The binder covers a patch near the N terminus of profilin from Salmonidae, where a loop rich in nonpolar residues leads into a helix bearing both charged and aromatic side chains. Profilins are well known as actin-binding proteins.

Target sequence: MFSPHQQGMALPSLQHYVDRLMFEGQCADCALVNVSTRRVMAATPGGSLEHLTRREIRRILARKREAIQTQGVSLGGLRCALVRDNMVTPGERSMDLRTKHRPSRGVAVRRTRHLLLVLLGNRGISSGFLNHKAYQMAACLRNAGSSQLA

Starting design, a helical minibinder of 66 residues: MIEKFENFTKKQKRIFLKSFKNFAEIVSELKGRELSEKEIEEAFEFHTKFFFGELDISFEEFLKSI

Backbone model:
């Protein structure tokens, strides 16, 4: 699946990485966001995360975390409770969340230098699994050399 | 590879085939021509290996091979 040892195996588009993740069946939704432009570059077709707004993304990426703590977190219109916030922690750059609507589902957010990864789990998928999956995906994307990632 | 595809769930087949169709279109655009039946089979194998983390050549090497 996602292997950290694959040598710069760039594919022609980011959408193929989303498709591979969705094929595995553990995620209900996925989006890859360009950090600089705050644009969704690839996402699960028909999911909520393809509608991530620049305001939502800006809030996730902000150095000052007070807005997330006091005003809540929304992702593609999905209201989420913050579980753990390491986005401004060097070497981590991750968040764990859960959706507020029942049935509650896990959300993992992870940042690379150029991309923000947002994964929504299916029912019953643990936060630990999603966090690990986002880590693996980030590692795979860092090794892929393409203009879309630069 | 064909054997793996036959064991996919209906949902998995849908995701995989849509992804492959897009992949093949991109390859065709990059080569500037339609792909032959043999090249489509090779593209299918490459794409399948990507899904299972079994790639042994890069995309650039694949493009050069067809």

The structures, and the verdicts on whether a change raises, lowers or preserves binding, are all computed rather than measured. Each mutant is built on and compared with the current lead, which at first is the starting design. Replacements always refer to the binder.

## Positions 19 and 55

Does p.Ser19Thr/p.Leu55Val weaken or strengthen binding to the target?

It weakens predicted binding sharply. Ser19, in the binder's second helix, hydrogen-bonds to target Asp19, while Leu55, in a loop, only grazes target Gln6 and Met9. The mutant cannot be placed reliably on the target. Threonine's extra methyl may crowd a close polar contact, but the two replacements cannot be judged separately.

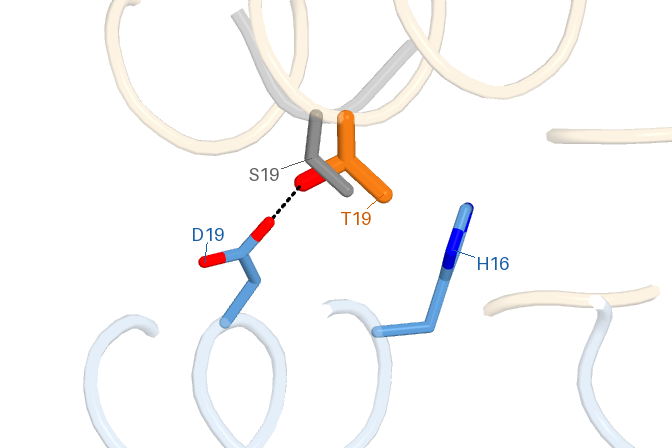
The p.Ser19Thr replacement near target His16 and Asp19, with the old side chain in gray, the new one in orange and target residues in blue. Dashes in these pictures mark polar contacts in a single prediction; the discussion ignores those that don't recur across predictions.

## Positions 12 and 15

Which direction does affinity move with p.Gln12Met/p.Ile15Glu?

Steeply downward, by prediction, and no dependable binding arrangement emerges. In the lead's second helix, Gln12 hydrogen-bonds to the backbone of target Phe23, and Ile15 lies against target Asp19, Met22 and Phe23. Methionine cannot make that bond, and glutamate would bring negative charge beside an aspartate. Either could be responsible.

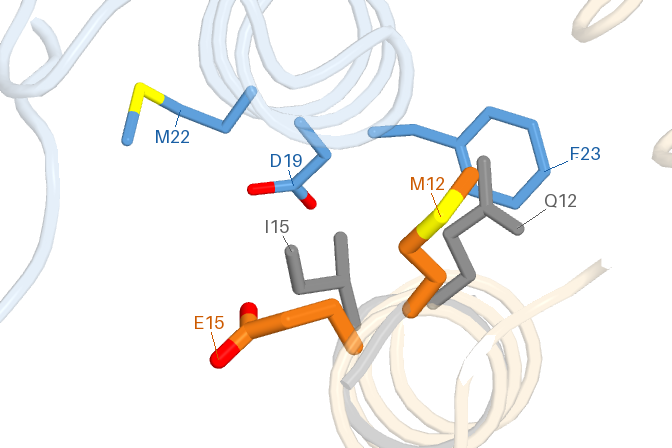
The p.Gln12Met/p.Ile15Glu mutant laid onto the earlier design's pose, with target Asp19, Met22 and Phe23.

## Positions 12 and 50

Before p.Gln12Asn/p.Phe50Tyr goes on an order sheet, does it hurt binding?

Yes, predicted binding suffers badly. The shorter Asn12 still touches target Phe23 but loses the backbone hydrogen bond. Phe50, in the binder's third helix, nestles among target Leu11, His16, Tyr17 and Arg20. Tyr50 keeps only Leu11 of these, and its backbone bonds to target Gln6 instead of Arg20. Both sites are disturbed, so neither takes the blame alone.

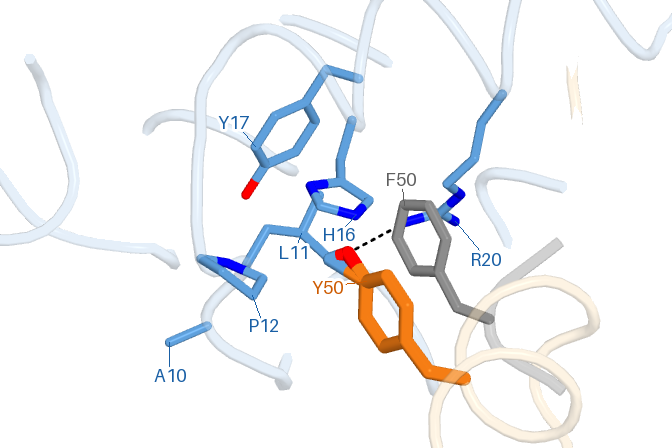
The p.Phe50Tyr replacement with target Leu11, His16, Tyr17, Arg20 and their neighbors.

## Position 26

Is the p.Ile26Glu mutant a weaker or stronger partner for the target?

Stronger, the prediction suggests. Ile26, in the second helix, only rests against target Pro12. Glu26 keeps that contact and adds hydrogen bonds to target Ser13 and His16, while binder Ser19 also gains a bond to His16. Glutamate probably suits this spot by pairing a hydrocarbon stem for the proline with a tip that accepts hydrogen bonds. This mutant becomes the current lead.

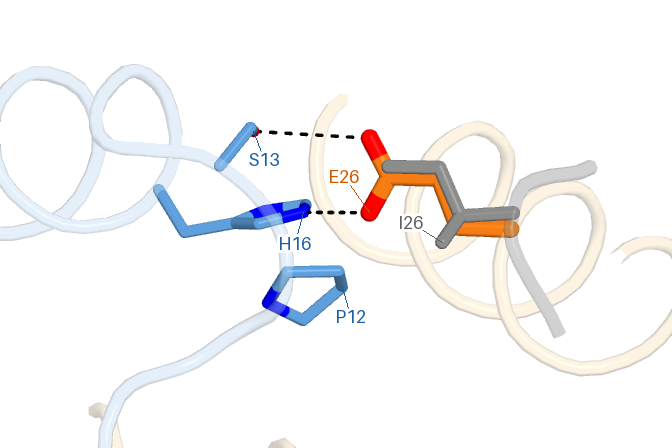
The p.Ile26Glu replacement with target Pro12, Ser13 and His16.

## Position 26 again

Is the p.Glu26Asp mutant a poorer binder than the current lead?

Yes, it is predicted to be poorer. Asp26 still touches target Pro12 and hydrogen-bonds to His16, but it loses the bond to Ser13 and the snug fit against His16. The charge is unchanged, so the missing methylene, and with it reach, is the likely cause. Glu26 stays.

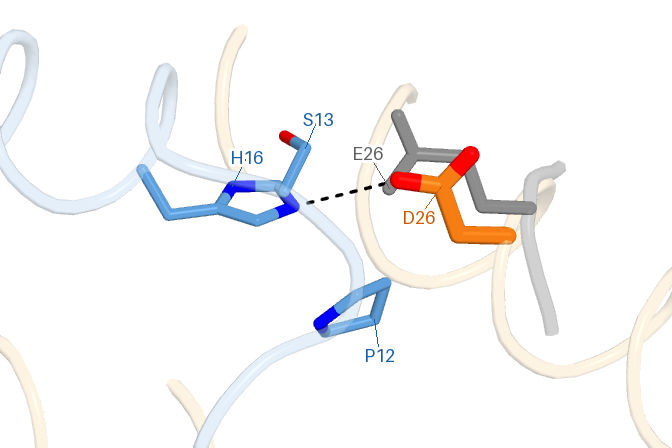
The p.Glu26Asp replacement with target Pro12, Ser13 and His16.

## Position 51

In which direction does p.Phe51His shift affinity?

Downward; computed affinity drops. Both rings, projecting from the third helix, lie against target Asp19, Arg20 and Phe23. Only outlying contacts disappear, including binder Glu61's hydrogen bond to target Gln6, so the contacts explain little. The smaller, more polar histidine may simply be less suited to burial here.

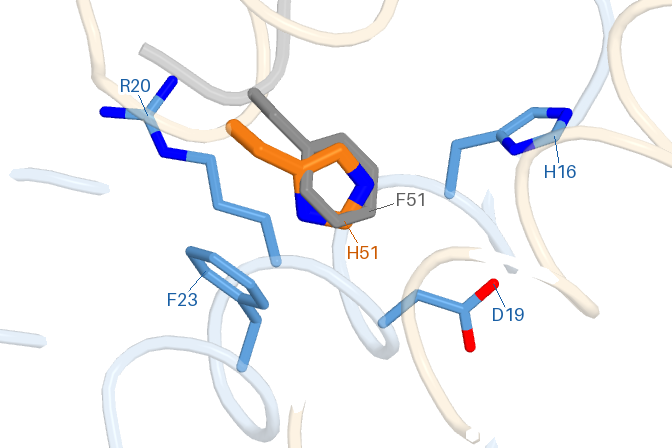
The p.Phe51His replacement with target His16, Asp19, Arg20 and Phe23.

## Position 59

Does p.Phe59Ser weaken or strengthen binding?

Neither; predicted binding is about steady. Phe59, in the fourth helix, covers the target loop from Met9 to Pro12. Ser59 instead touches Leu11 and hydrogen-bonds to its backbone, and the binder shifts so that its Phe23, Glu26 and Leu30 meet that leucine. These new contacts may offset the lost ring. The lead keeps Phe59.

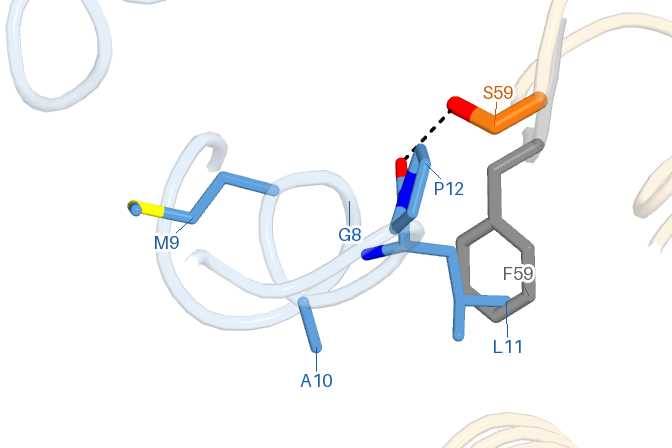
The p.Phe59Ser replacement with the target stretch from Gly8 to Pro12.

## Position 61

Which way does affinity move with p.Glu61Leu?

Hardly anywhere; the computed value stays put. Glu61, in the fourth helix, hydrogen-bonds to target Gln6, whereas Leu61 finds no lasting partner. Binder Leu55 and Phe59 also let go of target Phe2 and Met9, respectively. These contacts with the target's N-terminal end seem to matter little. The lead is unchanged.

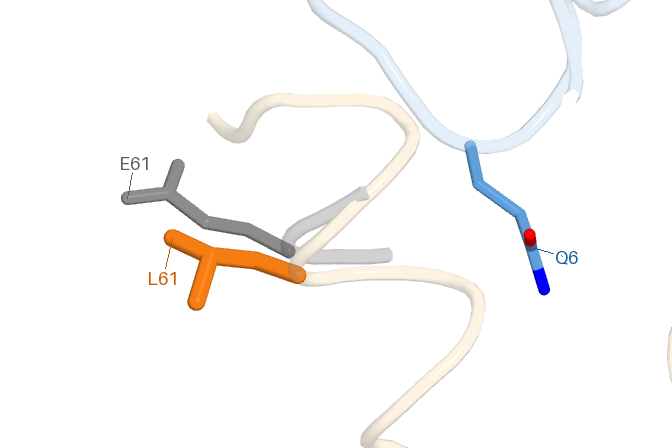
The p.Glu61Leu replacement with target Gln6.

## Positions 8 and 47

Would p.Phe8Tyr/p.His47Tyr hurt binding?

No, it is predicted to help. At loop position 8, tyrosine leans on target Phe23 just as phenylalanine does. In the third helix, His47 only brushes target His16, while Tyr47 lies against it and hydrogen-bonds to it, although binder Ser19 loses its own bond there. Position 47 is the likelier source of the gain, but this mutant cannot establish that. Both replacements enter the current lead.

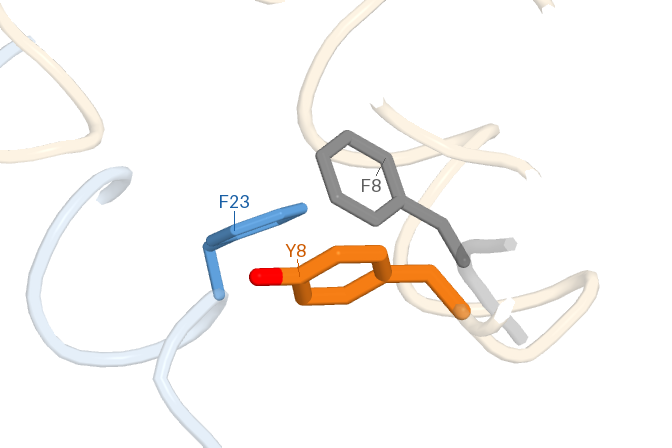
The p.Phe8Tyr replacement with target Phe23.

## Position 50

Is the p.Phe50Met mutant a weaker or stronger partner?

Far weaker, it appears from the model. Phe50 fits among target Leu11, His16, Tyr17 and Arg20, with a backbone hydrogen bond to Arg20. Met50 merely skims target Ala10 and His16, and the binder shifts position. A flexible chain, though hydrophobic, seems a poor substitute for a broad, rigid ring.

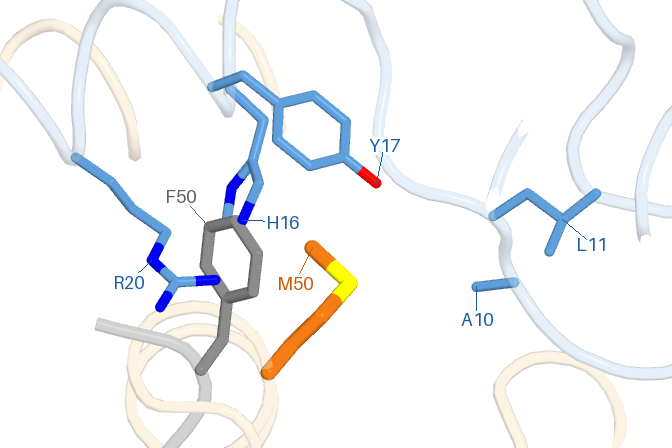
The p.Phe50Met replacement with target Ala10, Leu11, His16, Tyr17 and Arg20.

## Position 50 again

Is the p.Phe50Trp mutant a poorer binder than the current lead?

No, it is predicted to be about equivalent. Trp50 preserves the contacts with target Leu11, His16, Tyr17 and Arg20, including the backbone hydrogen bond. The site apparently accommodates a larger flat ring without rewarding the added bulk. The lead retains Phe50.

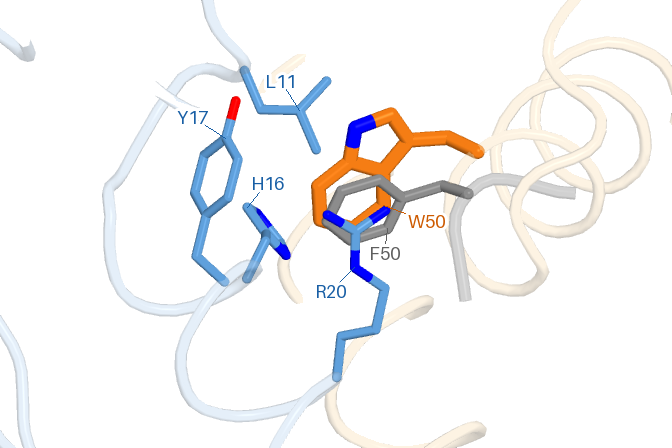
The p.Phe50Trp replacement with target Leu11, His16, Tyr17 and Arg20.

## Position 19

In which direction does p.Ser19Asp shift affinity?

Downward; predicted affinity falls a long way, and the model no longer settles on a trustworthy complex. Binder Ser19 offers a small hydroxyl to target Asp19. An aspartate would set one negative charge against another, a plausible cause. Together with the earlier threonine mutant, this suggests little tolerance for change here.

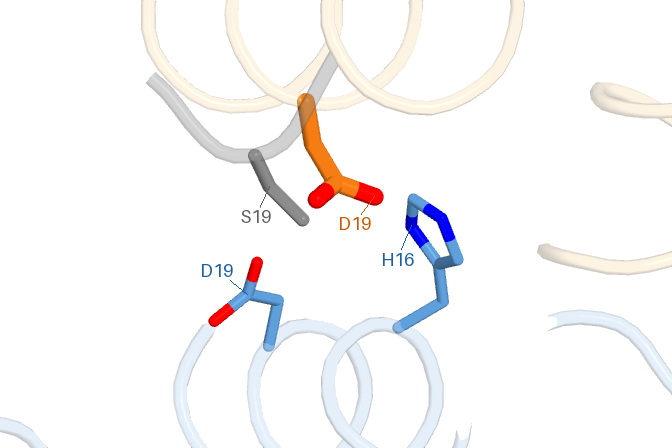
The p.Ser19Asp replacement with target His16 and Asp19.

## Positions 9 and 50

Does p.Thr9Ser/p.Phe50Trp weaken or strengthen binding?

Neither; computed binding holds about level. Loop position 9 makes no persistent target contact as threonine or serine, and Trp50 again keeps phenylalanine's partners. The result matches tryptophan alone, suggesting that Ser9 contributes little. Neither replacement is carried forward.

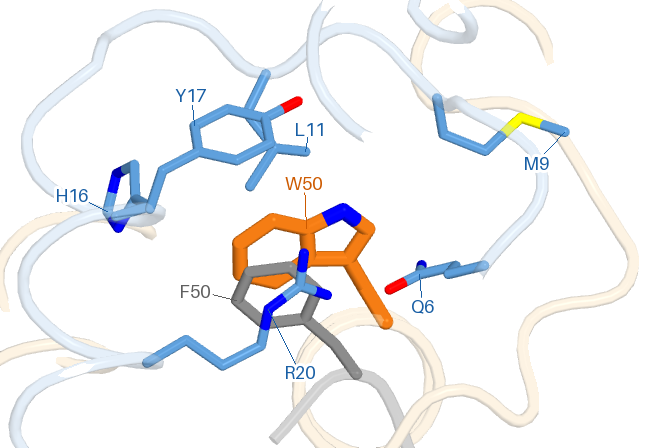
The p.Phe50Trp replacement with target Gln6, Met9, Leu11, His16, Tyr17 and Arg20.

## Position 56

Which direction does affinity move with p.Asp56Trp?

Essentially nowhere, by prediction. Position 56 sits in the loop before the fourth helix, and neither aspartate nor tryptophan engages the target consistently. A large hydrophobic side chain presumably adds nothing without a surface to settle on. Asp56 stays.

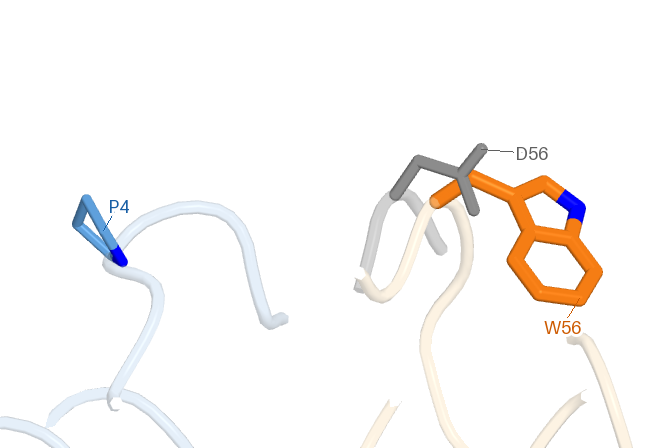
The p.Asp56Trp replacement with target Pro4.

## Position 47

Before p.Tyr47Gln is ordered, does it hurt binding?

No, predicted binding improves. Gln47 keeps the hydrogen bond to target His16 without tyrosine's ring contact. Binder Glu26 regains its bond to target Ser13 and its fit against His16, and binder Ser19 switches its bond from target Asp19 to His16. The slimmer glutamine may leave these polar groups more room, although similar bonds return in the Trp50 mutants without a gain. This mutant becomes the current lead.

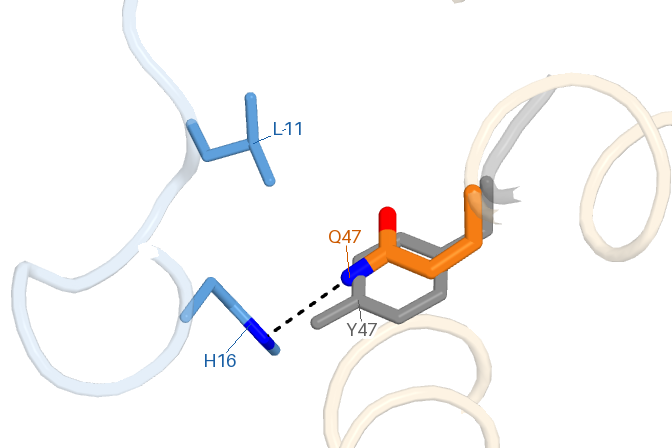
The p.Tyr47Gln replacement with target Leu11 and His16.

## Positions 16 and 26

Is the p.Phe16Ile/p.Glu26Asp mutant a weaker or stronger partner?

Much weaker, according to the prediction. Ile16, in the second helix, still meets target Phe23, but without an aromatic face. Asp26 again loses the hydrogen bond to target Ser13 and the close fit against His16. Aspartate alone causes a smaller drop in an earlier lead, so Ile16 may add to the cost, but it is not tested by itself.

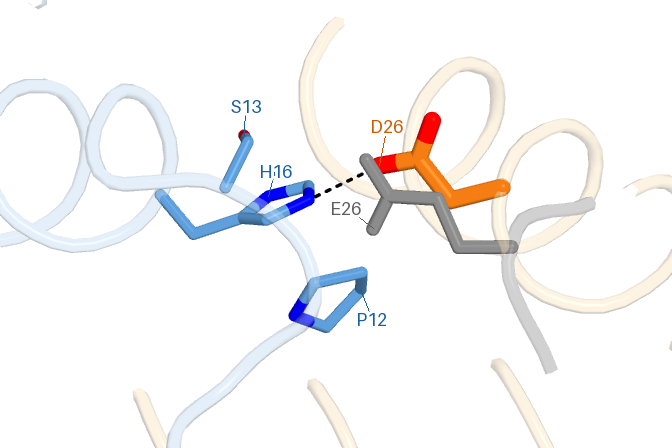
The p.Glu26Asp replacement with target Pro12, Ser13 and His16.

## Back to position 50

Is the p.Phe50Leu mutant a poorer binder than the current lead?

Yes, far poorer in the model. Leu50 touches target Tyr17 and keeps the backbone bond to Arg20, but no longer fits against Leu11, His16 or Arg20. The binder shifts, and its Gln47 loses the bond to target His16. As with methionine, hydrophobicity without a flat ring appears insufficient.

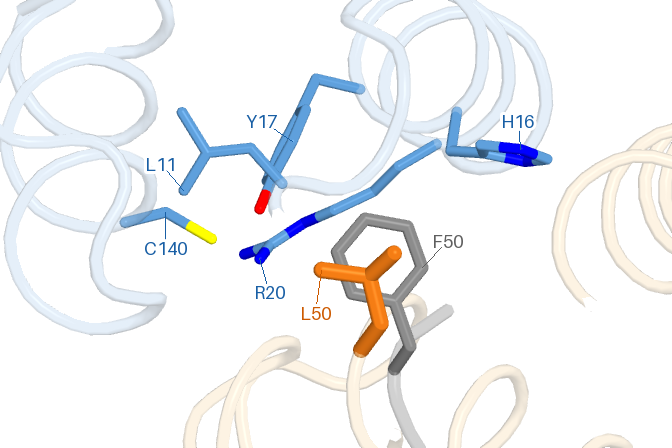
The p.Phe50Leu replacement with target Leu11, His16, Tyr17, Arg20 and Cys140.

## Position 8

In which direction does p.Tyr8Phe shift affinity?

Neither direction; predicted affinity is about unchanged. Both rings rest on target Phe23, so the hydroxyl seems dispensable. This supports the inference that the earlier gain from p.Phe8Tyr/p.His47Tyr comes mainly from position 47. The lead keeps Tyr8.

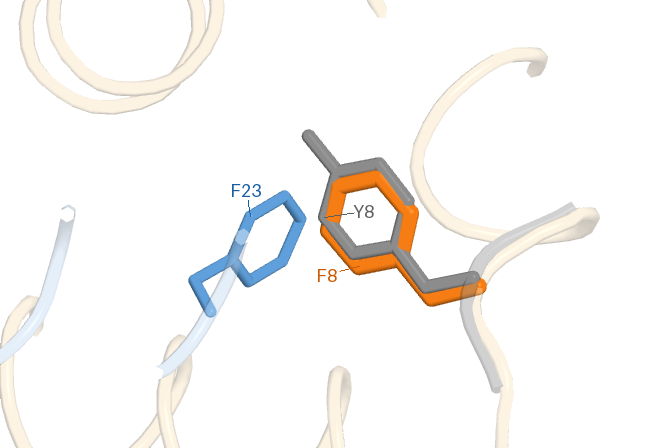
The p.Tyr8Phe replacement with target Phe23.

## Position 12

Does p.Gln12Tyr weaken or strengthen binding?

It greatly weakens predicted binding, leaving the binder without a credible placement. Gln12 lies against target Phe23 and hydrogen-bonds to its backbone, a geometry that bulky tyrosine probably cannot reproduce. The methionine and asparagine mutants, though each carries another replacement, also fit a need for an amide of just this length.

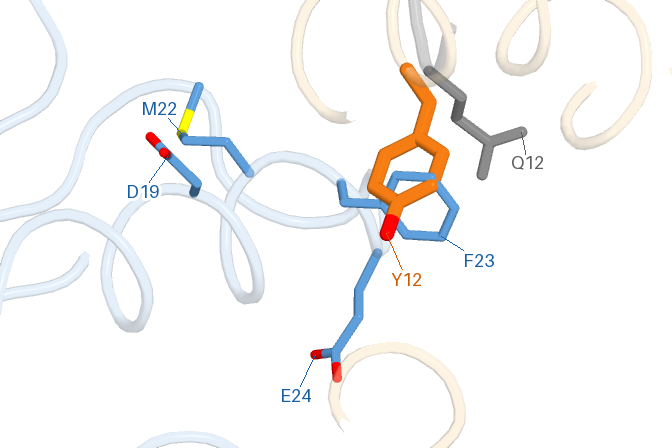
The p.Gln12Tyr mutant laid onto the earlier design's pose, with target Asp19, Met22, Phe23 and Glu24.

## What the target wants

The best design overall is p.Phe8Tyr/p.Ile26Glu/p.His47Gln relative to the start. It is predicted to bind far better than the starting design, and its interface is modelled with confidence.

Final sequence: MIEKFENYTKKQKRIFLKSFKNFAEEVSELKGRELSEKEIEEAFEFQTKFFFGELDISFEEFLKSI

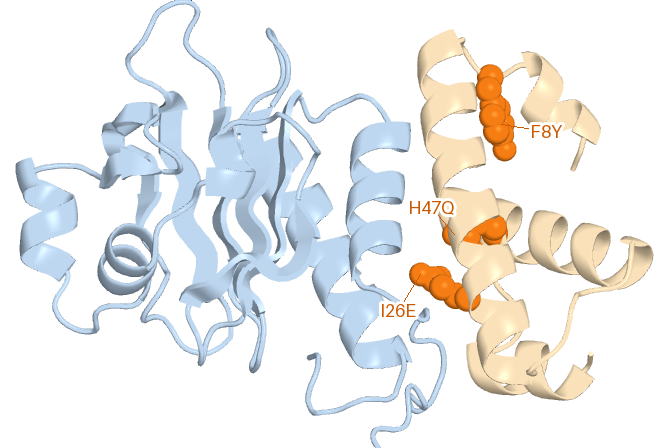
The whole final complex, with the target in pale blue, the binder in pale orange and side chains that differ from the start as orange spheres.

The predictions favor a nonpolar cradle around target Phe23, formed by binder Tyr8 (or phenylalanine), Ile15, Phe16, Phe51 and Phe52, with Gln12 bonding to the target backbone. They also favor phenylalanine or tryptophan at binder position 50, among target Leu11, His16, Tyr17 and Arg20.

Around target His16, they favor hydrogen-bonding side chains of the right size: a small serine at binder position 19, a glutamate at 26 long enough to reach target Ser13 too, and a glutamine at 47. Binder positions 9, 56, 59 and 61 tolerate the replacements tried, without predicted benefit.

The changes to avoid, on these predictions, are methionine or leucine at position 50, histidine at 51, aspartate at 26, the loss of glutamine at 12, and an added negative charge facing target Asp19.